The target is an Abi family protein: MTSTKLPELDASSLSHVVATLTRPRLSKYLRVTRNNAQQALRLYVLNTKVSAAVMTDLHYIEVALRNKFDRELAAKFGHEWFKDAGFLALVDGRSHAILLKAQKDAAKHWPKGKALPSGKVIAELTFGFWLQLTDSKLEHKLWVPCLHKAFAPRKAPKRAIFNQQLEKLRQLRNRVAHHEPIFHLDLLDAHHRIFEVGQLLCPTTARVMDQTSTVQRQVMGLTKYCKRRGL

Our starting binder is a nanobody, numbered sequentially along its chain: QVQLQESGGGLVQPGGSLRLSCAASGSTISDYTMGWYRQAPGKQREQVATINVVGFSEYADSVKGRFTISRDNAKNTVYLQMNSLKPEDTAVYYCNAKLFPSPSRVYESWGQGTQVTVSS

This is the structural model for those sequences.
């Protein structure tokens, strides 16, 4: 059932790995394990496993959010909504700069002389861009007239609640992307939140996530390890 | 489902201490994420502290360094040690238990609450 194999290194090998990963990167793990480098390395490995599992599930959320919001923006402002004057009037100069950069970056990888598909531009926009479209300042300008339709035919969540859920997922995603520790967080609650957001965006995609996710298994392995070591 | 009963609330002067207890029955709490929440009159219920199944805790910024959550799985009880109490800590304190059998399912239980009043 649990298949995570944990390293067991002699003192010399352990010293080399600690030197490579560095004590600053290992600091949280060393503190929790009271400077036991072997236990700190094992906890580090378990953290990497659960982080990879979380990032895999978050991938579905990022793609679903992007495509659902792109569809609604395209319906209201056209397939190149990121150039549309009506849309640009709703968002600030930071958003303008992000959209210009996305267009330049997409064009860099596209053959000259061929029309750049809007999908290539959309693909350059990060999770944070889509999240900011749910900001309170855009509730009456964008959520009410447009983005809430992304959830149809199901009832849309309240904008503020959905924004809070996405912000928590962005924070988690950022910790994972920067290789920061997550082992100390309430990972089962975080996993439930990922599923809830997935369910709101696309119930069928959420079912695929539920069937394929390894987060719960990795959290169980982490929990078992920590309980055995009195951490 | 688990049933939760808080105790240990009361009236205390600023700077004082209280220890809240949350006794669980109906199920063991060893697989539950346990927490303390509080609600002052006219305000939304807010998270104060949580402790996961491993024993790692998280705290609201307003209580860090003053409050400590702990769990005793053998006694099926969760505690909140509250030190250096301030008038703004005045609220009804609620125990919470969450079990996640799968990502799609959560079983959540709340106690009835215990009043904490901090006044001179």
């Amino acid at each position: 059932m649990t298949s995570t194999k944990l390293p067991e290194l002699d003192a010399s090998s352990l010293s080399h790995v600690v030197a490579t990963l560095t004590r600053p990167r290992l600091s949280k793990y060393l503190r929790v394990t009271r400077n036991n480098a072997q236990q700190a390395l094992r906890l580090y490995v378990l953290n990497t496993k659960v982080s990879a599992a979380v990032m895999t599930d978050l991938h579905y959320i990022e793609v679903a959010l992007r495509n659902k919001f792109d569809r609604e923006l395209a319906a209201k402002f056209g397939h190149e909504w990121f150039k549309d004057a009506g849309f640009l009037a709703l968002v600030d100069g930071r958003s303008h700069a992000i959209l210009l950069k996305a267009q330049k970056d997409a064009a860099k990888h596209w053959p000259k002389g061929k029309a750049l598909p809007s999908g290539k531009v959309i693909a350059e926009l990060t999770f944070g861009f889509w999240l900011q479209l749910t900001d309170s300042k855009l509730e009456h300008k964008l959520w009410v007239p447009c983005l809430h339709k992304a959830f149809a035919p199901r009832k849309a969540p309240k904008r503020a609640i959905f924004n809070q859920q996405l912000e928590k997922l962005r924070q988690l995603r950022n910790r994972v992307a920067h290789h920061e520790p997550i082992f100390h967080l309430d990972l089962l609650d975080a996993h439930h939140r990922i599923f809830e957001v997935g369910q709101l965006l696309c119930p069928t995609t959420a079912r695929v996530m539920d069937q394929t996710s390894t987060v719960q298994r990795q959290v169980m392995g982490l929990t078992k390890y920590c309980k055995r070591r009195g951490l | 489902q688990v049933q939760l009963q808080e105790s240990g609330g009361g009236l205390v002067q600023p700077g004082g201490s209280l220890r809240l207890s949350c006794a669980a029955s109906g199920s063991t709490i060893s697989d539950y994420t346990m927490g303390w929440y509080r609600q002052a009159p006219g305000k939304q219920r807010e998270q104060v502290a949580t402790i996961n199944v491993v024993g790692f805790s998280e705290y609201a910024d307003s209580v860090k360094g003053r409050f400590t959550i702990s769990r005793d799985n053998a006694k099926n009880t969760v505690y909140l040690q509250m030190n250096s109490l301030k008038p703004e800590d005045t609220a009804v304190y609620y125990c919470n238990a969450k079990l996640f059998p799968s990502p799609s399912r959560v079983y959540e239980s709340w106690g009835q609450g215990t009043q904490v009043t901090v006044s001179s």

Every structure and binding effect we discuss is computed rather than measured.

## Round 1: Position 103

Within the binder, changing P to W at position 103 decreases predicted affinity. This CDR3 proline rests against the target's H191 and F195, with a backbone hydrogen bond to H192. Tryptophan keeps all that, reaches I194 and M209, and hydrogen-bonds to D210. But the binder's F100 loses its backbone hydrogen bond to target Q216, so the bulky ring may be displacing the loop. We keep proline.

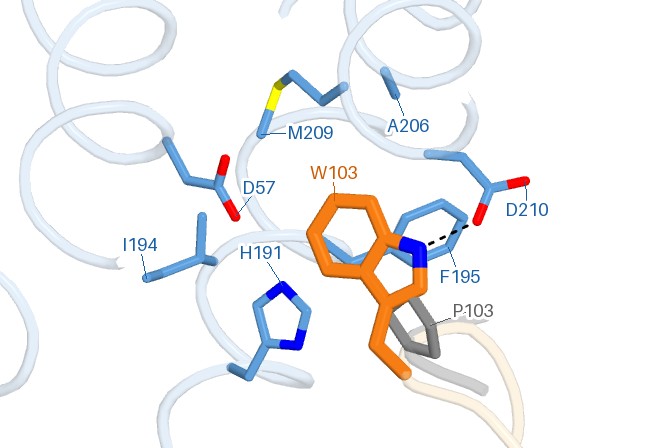
P to W at position 103, with the old side chain gray, the new one orange, and target residues including H191, F195 and D210 blue. Here and below, any dashes link polar atoms that lie close in one sampled model; a bond that most other predictions lack is treated as absent in the text.

## Round 2: Position 56

When F to A at position 56 enters the reference, our best design so far, predicted binding declines sharply. This CDR2 phenylalanine nestles among the target's V32, F183, H184 and C226. With alanine, the binder cannot be placed reliably, plausibly because a methyl group leaves that space largely empty. Phenylalanine stays.

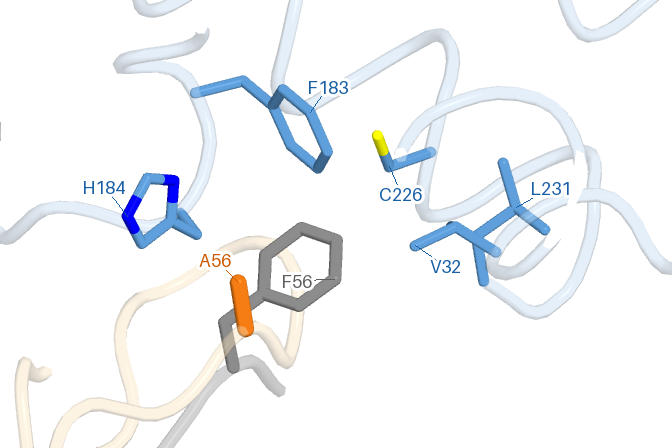
F to A at position 56, beside target V32, F183, H184 and C226.

## Round 3: Positions 31 and 56

Per the model, D to K at position 31 with F to L at position 56 greatly impairs recognition. The CDR1 aspartate only grazes target K227, and lysine reverses its charge, while leucine removes the aromatic ring from CDR2. No dependable complex emerges, and this round alone cannot divide the blame. We take neither mutation.

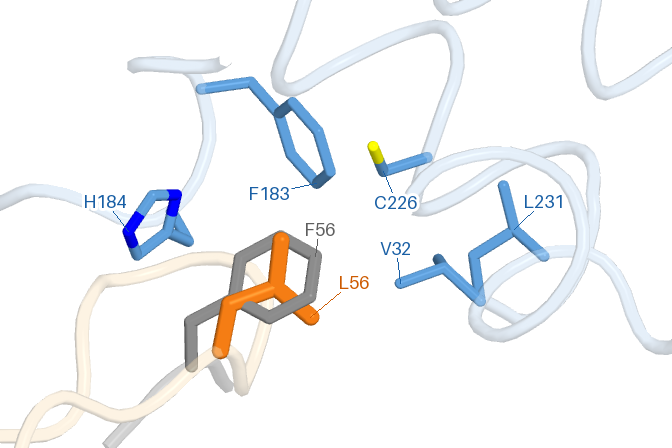
F to L at position 56, with target V32, F183, H184 and C226.

## Round 4: Position 56 alone

By itself, F to L at position 56 greatly decreases predicted affinity, again leaving the binder's placement uncertain. So leucine is enough to account for the previous round. It is still hydrophobic, which suggests that the patch around target F183 and H184 needs the size or flat face of a ring. The reference stands.

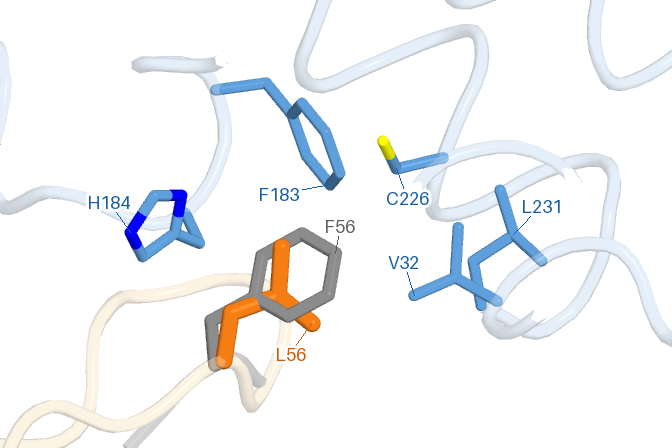
F to L at position 56, near target F183, H184, C226 and L231.

## Round 5: Position 106

When we introduce V to S at position 106, modelled binding falls steeply. This CDR3 valine leans on target H192. The serine variant gives us no trustworthy structure to inspect, but a smaller, polar side chain probably covers the histidine poorly. We retain valine.

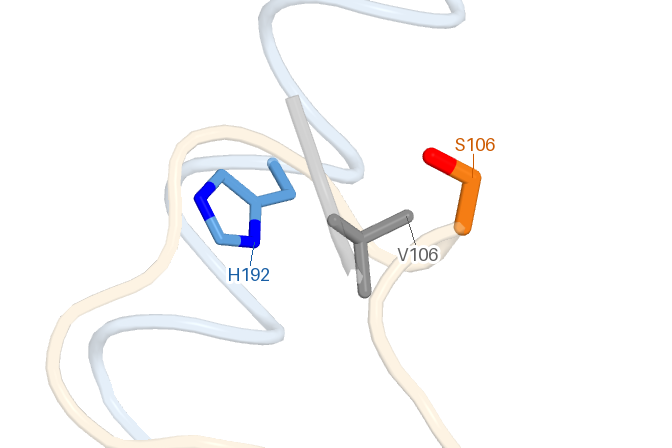
V to S at position 106, next to target H192.

## Round 6: Positions 33 and 106

The model suggests that T to H at position 33 with V to T at position 106 severely impairs recognition. In the reference, CDR1's T33 just brushes target D186, and histidine might crowd that spot. Threonine at 106 preserves valine's branching but would bring a hydroxyl to the contact with target H192. The docking is unresolved and either mutation could be responsible, so we leave both behind.

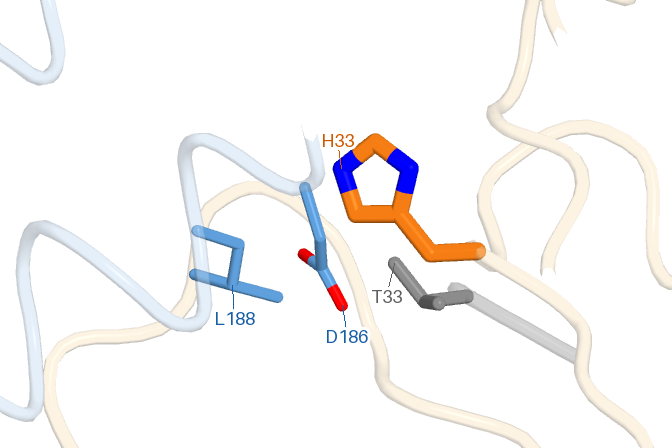
T to H at position 33, near target D186 and L188.

## Round 7: Position 54

Changing V to A at position 54 increases the binder's predicted affinity. In CDR2, valine touches the target's T223 and C226, and so does alanine. The contacts therefore don't explain the gain, though a smaller side chain may sit more comfortably against this helix. This design becomes the reference.

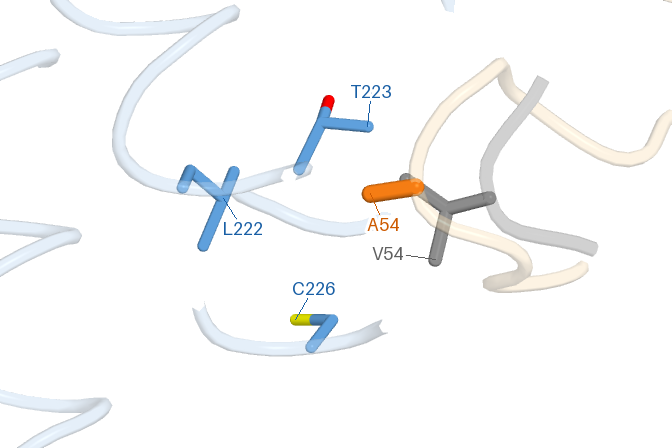
V to A at position 54, facing target L222, T223 and C226.

## Round 8: Position 104

With S to R at position 104 added to the new reference, predicted binding improves. Serine in this CDR3 position lies against target F195. Arginine preserves that contact and extends its positive charge to target D210, forming a salt bridge that may be what helps in this setting. We carry arginine forward alongside A54.

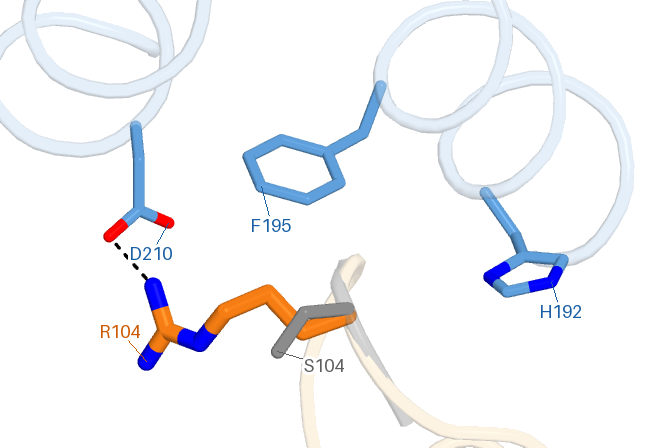
S to R at position 104, with target H192, F195 and D210.

## Round 9: Position 103 again

According to the model, P to N at position 103 impairs recognition. Asparagine still touches target H191 and makes hydrogen bonds with D210 and Q216, but gives up proline's contact with F195 and backbone bond to H192. Farther away, binder T33 loses the hold it has on target D186 in the current reference.

Both replacements for this proline add hydrogen bonding locally yet fare worse, so its rigid ring may be setting the loop's shape. Proline remains.

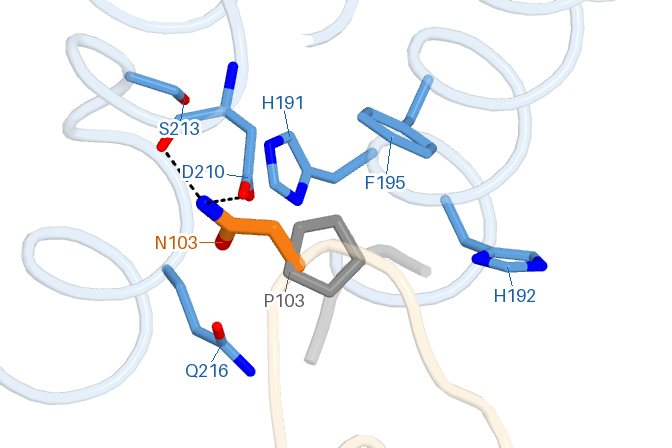
P to N at position 103, among target H191, H192, F195, D210 and Q216.

## Round 10: Position 104 again

Changing R to K at position 104 leaves predicted affinity about the same. Like arginine, lysine lies against target F195 and forms a salt bridge with D210. These long, positive side chains appear interchangeable here, and the reference keeps arginine.

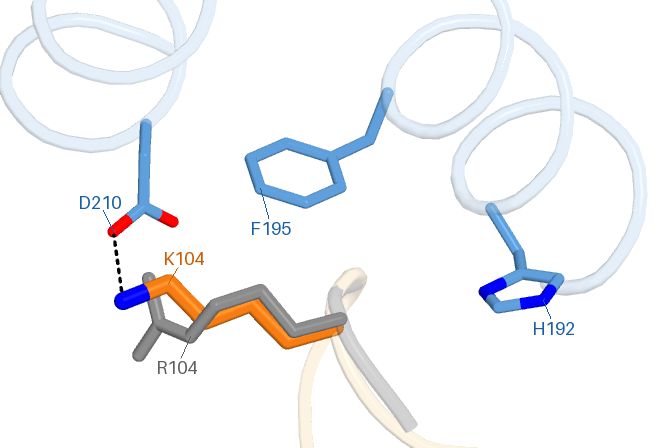
R to K at position 104, beside target F195 and D210.

## Round 11: Position 55

When G to A at position 55 goes into the reference, computed binding declines. This CDR2 glycine only skims target L231, and alanine finds no lasting contact. Look at the neighbours, though: binder N52 loses hydrogen bonds to the backbone of target F183 and H184, and binder V53 comes away from target L188. Glycine may permit a turn that alanine strains, and we keep it.

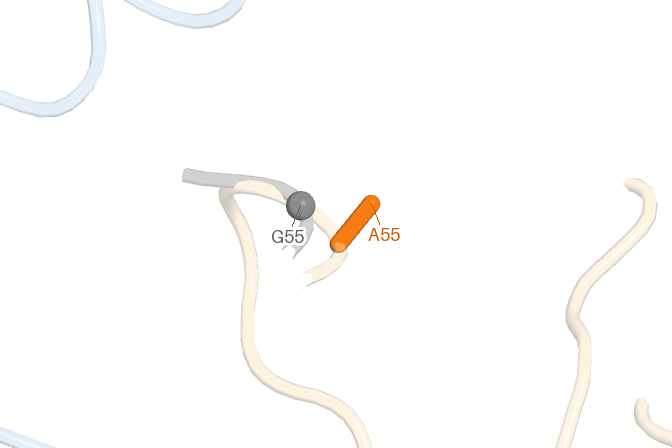
G to A at position 55, with no target residue near enough to draw.

## Round 12: Position 53

Per the model, V to F at position 53 strongly impairs recognition. This CDR2 valine sits against the target's L188 and T223, and phenylalanine reaches M220 as well. Meanwhile, binder N52 loses its hydrogen bond to the backbone of target F183, and binder K98 loses its salt bridge to target D186. The ring may be too bulky to fit without shifting its surroundings. We stay with valine.

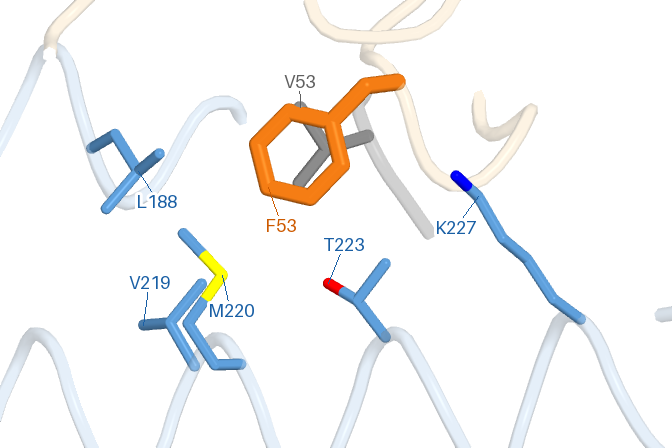
V to F at position 53, facing target L188, M220 and T223.

## Round 13: Positions 52 and 53

Together, N to T at position 52 and V to I at position 53 increase predicted affinity. Threonine trades asparagine's hydrogen bonds to the backbone of target F183, H184 and L185 for packing against D186. Isoleucine keeps target L188 and T223 and adds M220, with less bulk than phenylalanine.

In CDR3, P101 gains a backbone hydrogen bond to target Q216 and R104 settles against target D210, while K98 loses its salt bridges to target D186 and D189. A snugger fit may outweigh the lost polar contacts, but we cannot credit either mutation alone. Both join the reference.

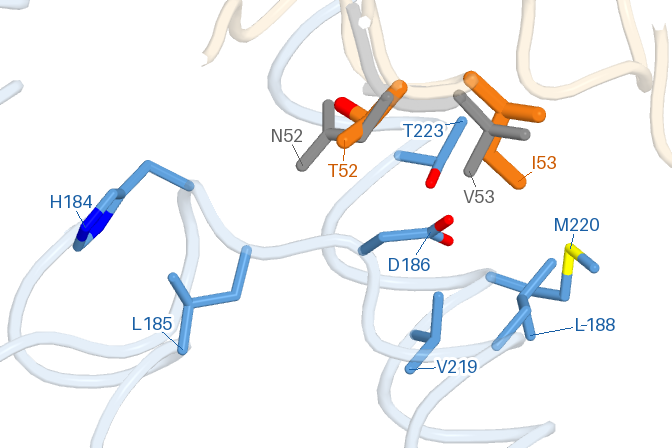
N to T at position 52 and V to I at position 53, near target D186, L188, M220 and T223.

## Round 14: Serine at position 104

When we introduce R to S at position 104, predicted binding holds roughly steady. Serine still touches target F195, but the packing and salt bridge with D210 disappear. Arginine's earlier advantage may therefore depend on the surrounding design, though the contacts don't tell us why. Arginine stays.

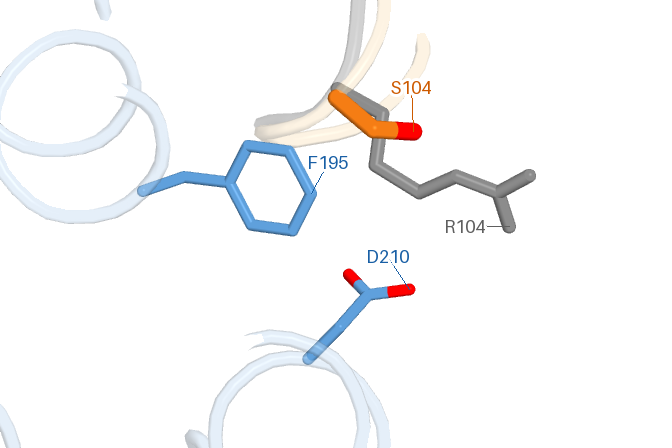
R to S at position 104, with target F195 and D210.

## What this target wants

The best design carries N to T at position 52, V to I at 53, V to A at 54 and S to R at 104, and is predicted to bind far better than the start.

Here is its sequence: QVQLQESGGGLVQPGGSLRLSCAASGSTISDYTMGWYRQAPGKQREQVATITIAGFSEYADSVKGRFTISRDNAKNTVYLQMNSLKPEDTAVYYCNAKLFPSPRRVYESWGQGTQVTVSS

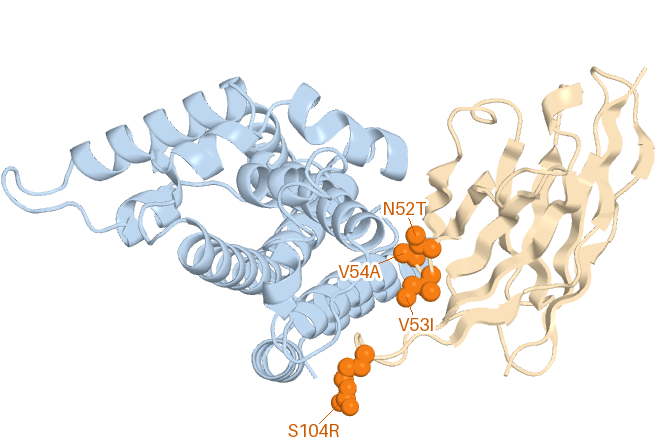
The final complex, with the target pale blue, the binder pale orange and the changed side chains as orange spheres.

In the binder's CDR2, the predictions favor an aromatic ring at 56 against target V32, F183, H184 and C226, glycine at 55, and a small side chain at 54. They also favor threonine at 52 paired with isoleucine at 53, covering target D186, L188 and M220.

In CDR3, they favor proline at 103 and nonpolar valine at 106 along the target helix bearing H191, H192 and F195. Binder F100 and P101 hydrogen-bond to target Q216 through their backbones, although no round tests them. A positive charge at 104 can help, but appears dispensable in the final design.

They argue against shrinking 56, putting serine at 106 or phenylalanine at 53, and gaining local contacts at the expense of the proline at 103.